The target is a BON domain-containing protein from Streptosporangiaceae: METPQYVAARVQRALAEDDRTNELGIRVDVRGDQVYLRGQVPCDERRHLIEAVAREAAPGLTVHNEIRLLEVHEPGEEEHL

The starting binder was an antibody Fv: VH: QVQLQQSGPELVRPGASVKISCKASGYISTLYLINWVKQRPGQGLEWIGWIDPFYGITKYNEKFKGKATLTVDKSSSTAFMQLSSLTSEDSAVYFCATSHRSYIDYWGQGTTVTVSS VL: DIVMTQAAFSNPVTLGTSASISCRSSKSLLRIFGINRLYWYLQRPGQSPQLLIYRASNRFSGVPDRFSGSGSGTDFALRISRVEAEDVGVYYCGQSAESPYTFGTGTKLELK

Computed backbone of the complex, before any changes:
Amino acid sequence: METPQYVAARVQRALAEDDRTNELGIRVDVRGDQVYLRGQVPCDERRHLIEAVAREAAPGLTVHNEIRLLEVHEPGEEEHL
Amino acid sequence: QVQLQQSGPELVRPGASVKISCKASGYISTLYLINWVKQRPGQGLEWIGWIDPFYGITKYNEKFKGKATLTVDKSSSTAFMQLSSLTSEDSAVYFCATSHRSYIDYWGQGTTVTVSS
Amino acid sequence: DIVMTQAAFSNPVTLGTSASISCRSSKSLLRIFGINRLYWYLQRPGQSPQLLIYRASNRFSGVPDRFSGSGSGTDFALRISRVEAEDVGVYYCGQSAESPYTFGTGTKLELK
């Protein structure tokens, strides 16, 4: 069985390899067979995408998506996806 | 194994627009991106951008912003690239290609666009 | 933009001998976890590019083991042992370490 540190590194590597997720600063914590995804993203599509990447990299483990959405800023400084 | 089938050659006038299609078949995961690449005769490859066919996220080479628009139709598994305000500099072969985890792997057959007055 | 530099021609080769194609990037392609975001493609006459090597040294599915990639950071090479006639074409290196993705200008492999 893989250690939590090895699983976390594999998930982190997968996120770093994907152009859609490699700049989002997502933190990965693993305890036993539980994977926790934390951070902030600009839209819900990115949140689901990060979960999909993690599930591909950690098959058979339980993934907890604790990523939060960024708040929309004042007019004139909008973040587009 | 992914297969990409592009629309046929286009002969168009300067100032017009053209829309090229790229239909994906075979195994397609939600983690694939569709890239577009330009190749002019005697010149190398220029990356135009990619689109996420599932989530709709795009990334463009700054050189092609305003020239190229990438879209998808999820129901038909088809990606599109529209080129606007065509000039002779836009005459080229255009490829669509999949990527997974930042490397482009499978390429379509190419679509020749010829801009002539 | 990261500039990818290749010579326009390889030394012409005799069938069954080895060839080597170099690629240099203007900026390191080495990223977190030791990943070099460098790829090799072959475009045969009249065909689309095809992926040969990903992440500097990994052969893509179906690629013969006579193709190998090496290098890290800014200096990379593709080696072809026992060159066959079907290996004739233009070889491109490409990078995805930063946007925009860029390719070398291509190195043409020719037979003697």

The site centered on an acidic stretch, Glu17 to Asp19, and the neighboring Arg20. It was flanked by one helix carrying Gln12 to Glu17 and another carrying Glu45 to Ala57. Antibody residues are marked VH or VL and numbered sequentially along each chain; unmarked residues belong to the target.

Each design was compared with its parent, the best design up to that point. All structures and outcomes were computed, not measured.

## Design 1

VH Arg101Lys shortened a residue that formed salt bridges with Glu17 and Glu56, and VL Tyr101Arg replaced a hydrogen-bond partner of Asp19. With both, predicted binding weakened. No reliable pose emerged, but keeping or adding positive charge was apparently not enough.

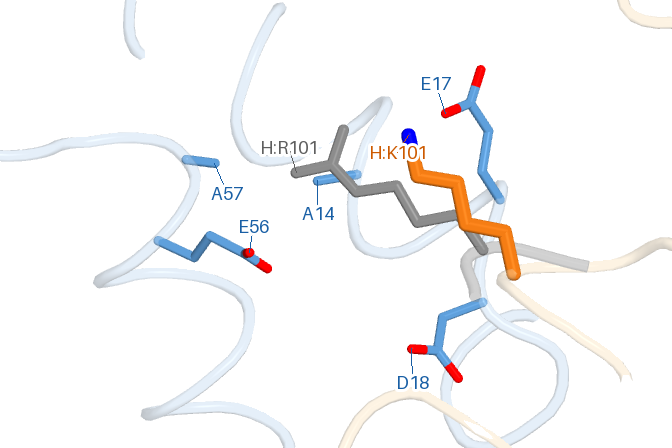
VH Arg101Lys near Glu17 and Glu56, with the old side chain gray, the new one orange and target residues blue. Each close-up shows one of several predicted models, with close polar atoms joined by dashes; the text goes by what most predictions agree on, which may be fewer bonds.

## Design 2

VH Asp52Arg reversed a charge paired with Arg20, while VL Arg55Ala removed a salt bridge to Glu17. The variant was expected to fall far short of the parent. Its placement was uncertain, though repulsion from Arg20 and the loss of both pairings were plausible causes.

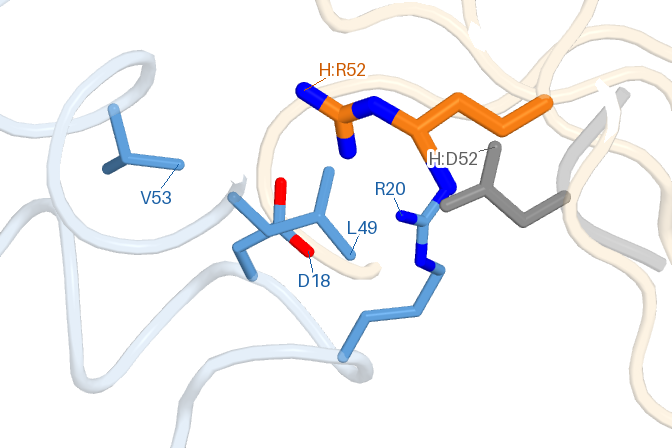
VH Asp52Arg near Asp18 and Arg20.

## Design 3

VH Tyr55Pro removed a ring lying against Glu45, His48 and Leu49, and VH Arg101Pro removed the bridges to Glu17 and Glu56. According to the prediction, this variant bound far worse. No clear pose resulted; besides sacrificing contacts, the prolines may have distorted their loops.

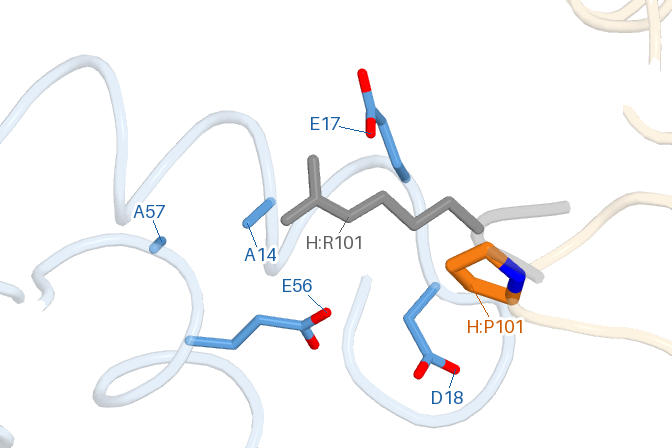
VH Arg101Pro near Ala14, Glu17 and Glu56.

## Design 4

VH Tyr32Phe altered a residue grazing Arg20, and VL Phe33Asn replaced a ring resting on Gln12, Arg13 and Ala16. As a result, computed affinity decreased. The new contacts were unresolved, but a small polar amide would probably cover that helix less well.

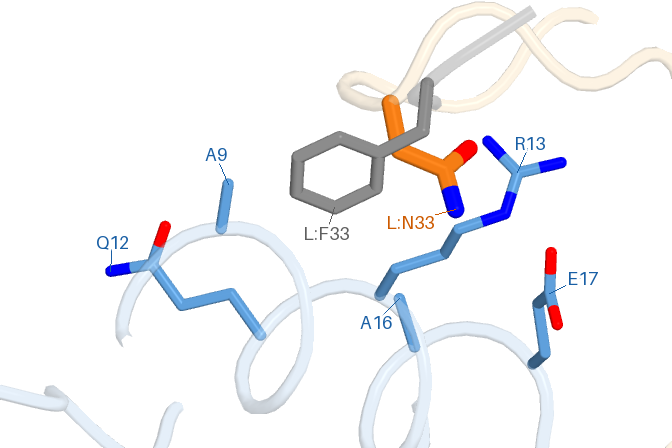
VL Phe33Asn near Gln12, Arg13 and Ala16.

## Design 5

VH Asp52Leu removed the charge facing Arg20, and VL Arg37Pro replaced a side chain engaging Ala16, Glu17 and Asp19. This binder was predicted to grip the target far worse. It had no dependable pose, and neither replacement could have supplied the old salt bridges.

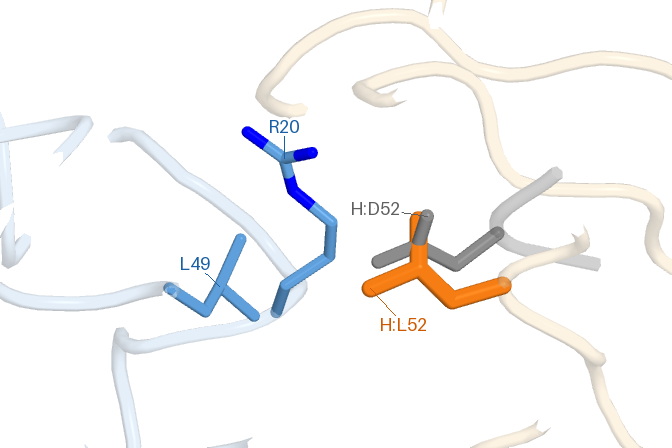
VH Asp52Leu near Arg20 and Leu49.

## Design 6

VH Ser102Thr modified a hydrogen-bond partner of the Glu17 backbone, VL Ile32Thr a residue brushing Ala16, and VL Phe33Tyr the ring on Gln12, Arg13 and Ala16. Together they disfavored modelled binding. The geometry remained uncertain, although the added methyl or hydroxyl may have fitted poorly.

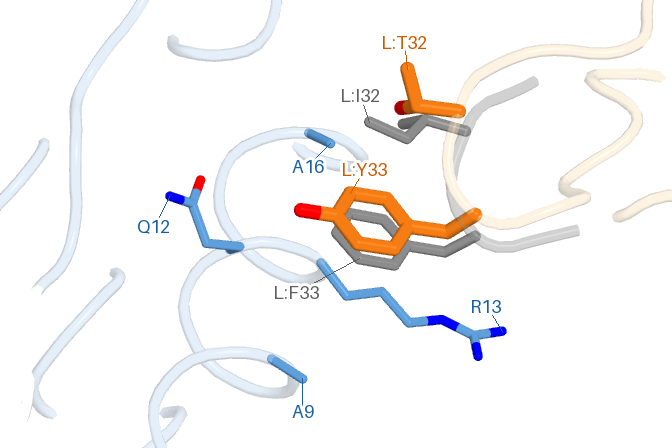
VL Phe33Tyr and VL Ile32Thr near Gln12, Arg13 and Ala16.

## Design 7

VH Arg101Tyr and VL Arg37Thr replaced arginines that between them paired with Glu17, Asp19 and Glu56, while VL Ile32Thr changed the residue skimming Ala16. With these, predicted binding weakened sharply. No convincing pose was found, but losing positive charge opposite acidic residues was a likely cause.

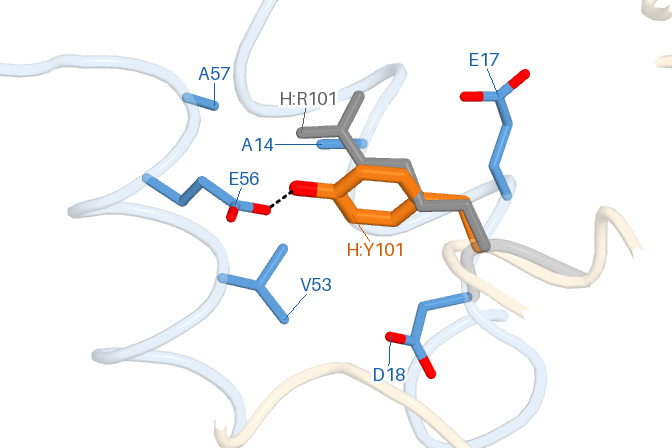
VH Arg101Tyr near Glu17 and Glu56.

## Design 8

VH Thr30Pro changed a residue lightly touching Arg20 and Ala52, and VH Ile57Leu reshaped one lying against Arg46. The variant was expected to surpass the parent, and both mutations were carried forward.

VH Leu57 now rested on Arg20, VH Pro30 only grazed it, and VH Ser102 gained a hydrogen bond to the Asp19 backbone. Better packing or a stiffer loop may have helped, though the mutations' effects could not be separated.

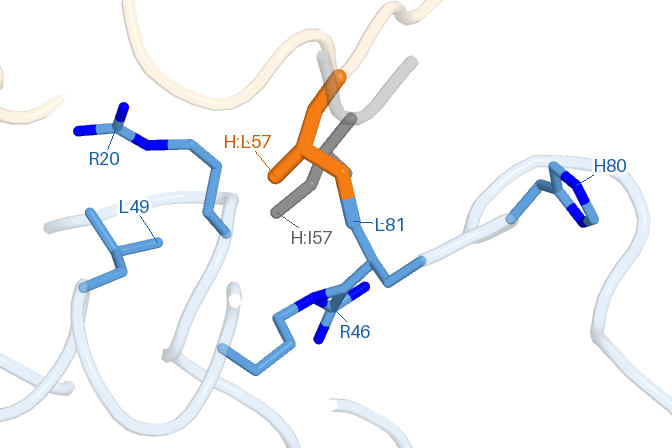
VH Ile57Leu near Arg20, Arg46 and Leu49.

## Design 9

VH Ser29Lys changed a residue grazing Glu56, VH His100Tyr one hydrogen-bonded to it, and VH Tyr55Phe the ring on Glu45, His48 and Leu49. According to the prediction, the variant bound about as well as the parent, which was retained.

VH Tyr100 kept the hydrogen bond and leaned on Glu56, VH Phe55 traded Glu45 for Ala52, and VH Lys29 made no lasting contact. Small gains and losses may have cancelled.

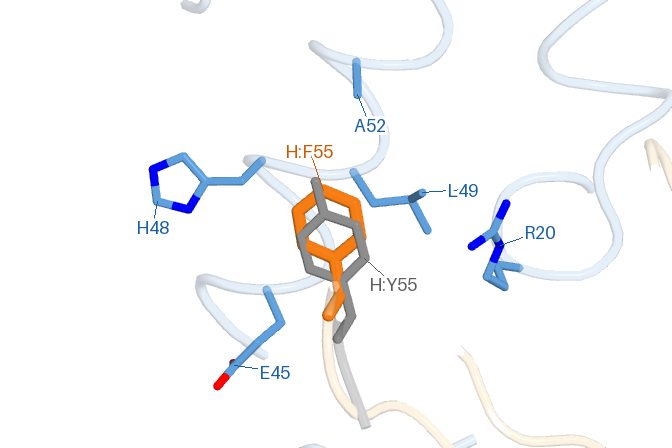
VH Tyr55Phe near Glu45, His48, Leu49 and Ala52.

## Design 10

VH Pro30Lys altered a glancing contact with Arg20. VH Ser102Leu replaced a hydrogen-bond partner of Glu17 and Asp19, and VL Arg37Lys one of the Ala16 and Glu17 backbones. Computed affinity decreased. Without a trustworthy pose, disruption of those bonds was only a plausible explanation.

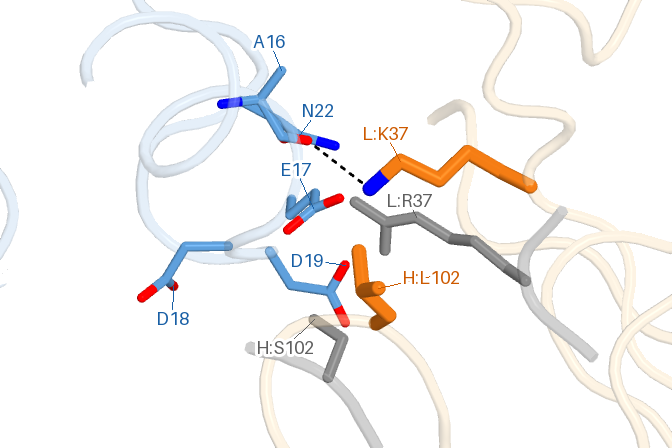
VH Ser102Leu and VL Arg37Lys near Ala16, Glu17 and Asp19.

## Design 11

VH His100Lys and VH Ser102Arg put positive charges in place of hydrogen-bond partners of Glu56 and of Glu17 and Asp19, respectively. This binder was predicted to grip the target worse.

New salt bridges did form, from VH Lys100 to Glu56 and from VH Arg102 and VH Lys59 to Asp19. However, VL Phe33 lost Ala16 and VL Arg37 lost its bond to the Glu17 backbone, suggesting that the longer side chains unsettled nearby contacts.

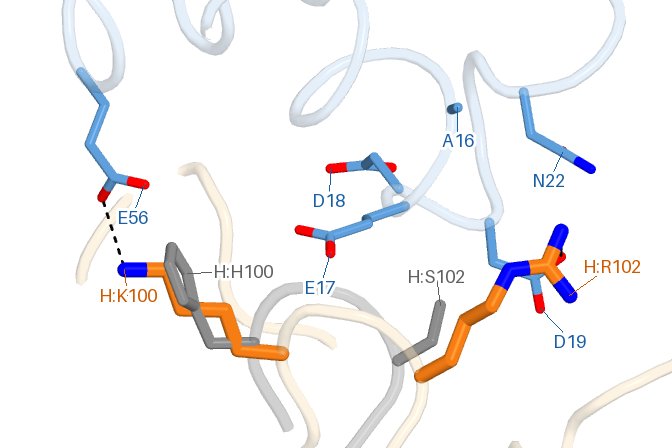
VH Ser102Arg and VH His100Lys near Glu17, Asp19, Asn22 and Glu56.

## Design 12

VH Phe54Leu and VL Ala56Gly changed residues with no persistent target contact. The pair favored modelled binding and was carried forward. Neither new residue engaged the target steadily, so the contacts did not explain the gain.

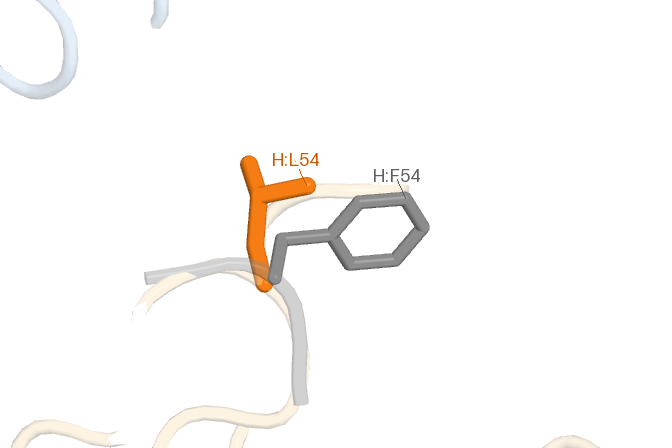
VH Phe54Leu, with no target residue close enough to draw.

## Design 13

VH Arg101Lys again shortened the partner of Glu17 and Glu56, while VL Ile35Asn made a residue lying on Arg13 and Glu17 polar. With these, predicted binding weakened. VH Lys101 touched Glu17 but formed neither salt bridge, and VL Asn35 scarcely reached the target. Arginine's broad charged tip probably spanned the acids better.

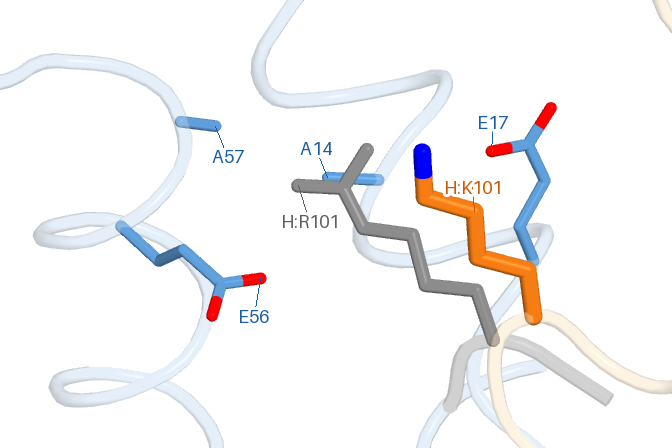
VH Arg101Lys near Ala14, Glu17 and Glu56.

## Design 14

VH Asp52Lys reversed the charge paired with Arg20, and VL Phe33Lys replaced the ring on Gln12, Arg13 and Ala16. The variant was expected to fall far below the parent. No pose could be trusted, but each lysine probably faced repulsion from a target arginine.

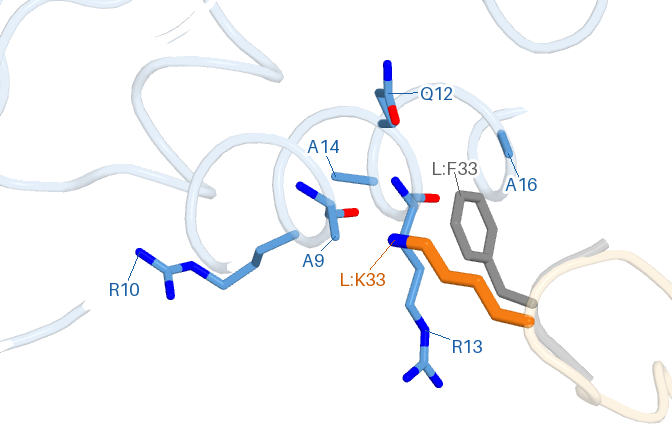
VL Phe33Lys, laid onto the parent's pose, near Gln12, Arg13 and Ala16.

## Design 15

VH Tyr55Phe trimmed the ring on Glu45, His48 and Leu49, VH Leu57Met lengthened a residue touching Arg20 and Arg46, and VH Tyr103Val changed one without steady contact. According to the prediction, the variant bound better, and it became the parent.

VH Met57 reached Arg20, Glu45, Arg46 and Leu49, while VH Phe55 kept His48 and Leu49. Flexible methionine may have filled this surface better, though no mutation was tested alone.

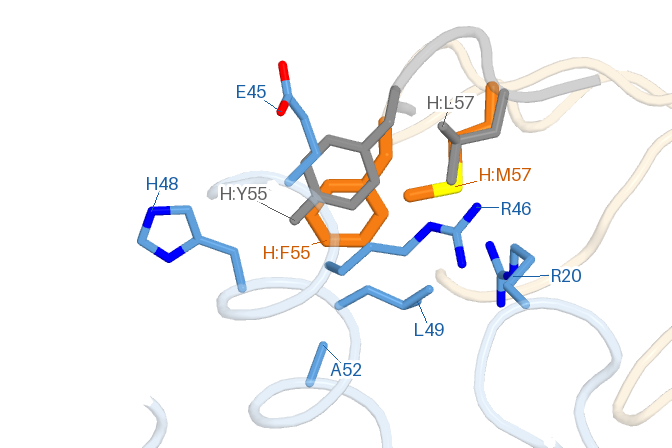
VH Tyr55Phe and VH Leu57Met near Arg20, Glu45, Arg46, His48 and Leu49.

## Design 16

VH Leu33Ala shrank a residue against Arg20, and VL Ile32Tyr enlarged one now resting on Ala16. As a result, computed affinity decreased. Neither replacement held a contact, and VH Asp52 lost its packing against Arg20. Alanine was probably too short, and tyrosine perhaps too bulky.

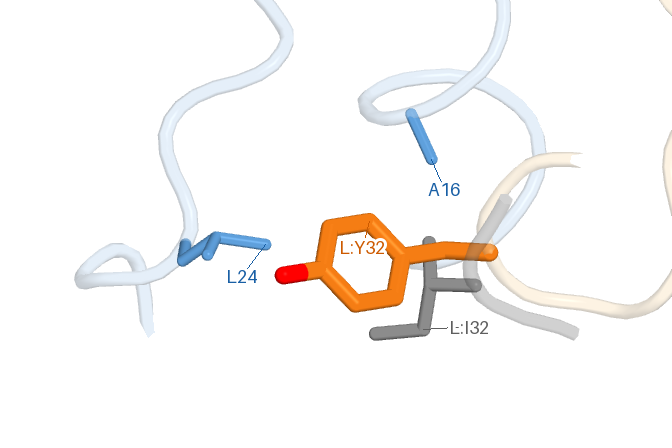
VL Ile32Tyr near Ala16 and Leu24.

## Design 17

VH Leu31Val shortened a side chain covering Ala52, Val53 and Glu56, and VL Phe33Tyr added a hydroxyl to the ring on Gln12, Arg13 and Ala16. This binder was predicted to grip the target far worse.

VH Val31 kept its backbone hydrogen bond to Arg20 but lost Glu56, VL Tyr33 lost Gln12, and VL Arg37 lost its bridge to Asp19. Small changes in shape may have loosened the fit on both helices.

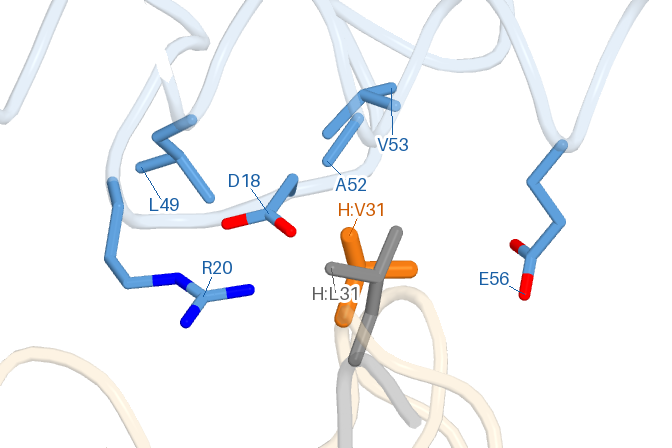
VH Leu31Val near Arg20, Ala52, Val53 and Glu56.

## What this target wants

Design 15 was the best overall, predicted to bind far better than the start, with moderate confidence in its modelled interface. It carried VH Thr30Pro, VH Phe54Leu, VH Tyr55Phe, VH Ile57Met, VH Tyr103Val and VL Ala56Gly.

Its sequence was: VH: QVQLQQSGPELVRPGASVKISCKASGYISPLYLINWVKQRPGQGLEWIGWIDPLFGMTKYNEKFKGKATLTVDKSSSTAFMQLSSLTSEDSAVYFCATSHRSVIDYWGQGTTVTVSS VL: DIVMTQAAFSNPVTLGTSASISCRSSKSLLRIFGINRLYWYLQRPGQSPQLLIYRGSNRFSGVPDRFSGSGSGTDFALRISRVEAEDVGVYYCGQSAESPYTFGTGTKLELK

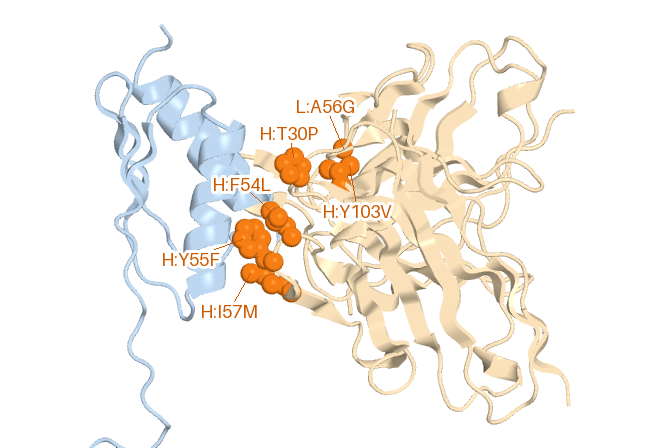
The final complex, with the target pale blue, the binder pale orange and side chains that differ from the start as orange spheres.

The predictions favored surrounding Arg20 with an acid, VH Asp52, and the hydrophobic VH Leu33, VH Trp50 and VH Met57. For the acidic Glu17, Asp19 and Glu56, they favored salt bridges from VH Arg101, VL Arg37 and VL Arg55, supported by hydrogen bonds from VH His100, VL Tyr101 and a small VH Ser102. The helices were best covered by nonpolar side chains: VH Leu31, VH Phe55 and VH Met57 on one, and VL Ile32, VL Phe33 and VL Ile35 on the other.

Because mutations always came in groups, these preferences are inferences. The predictions argued against removing the acid facing Arg20, replacing the interface arginines even with lysine, enlarging VH Ser102, or making the VL hydrophobic patch more polar. The predicted gains came from uncharged substitutions that left the charged core in place.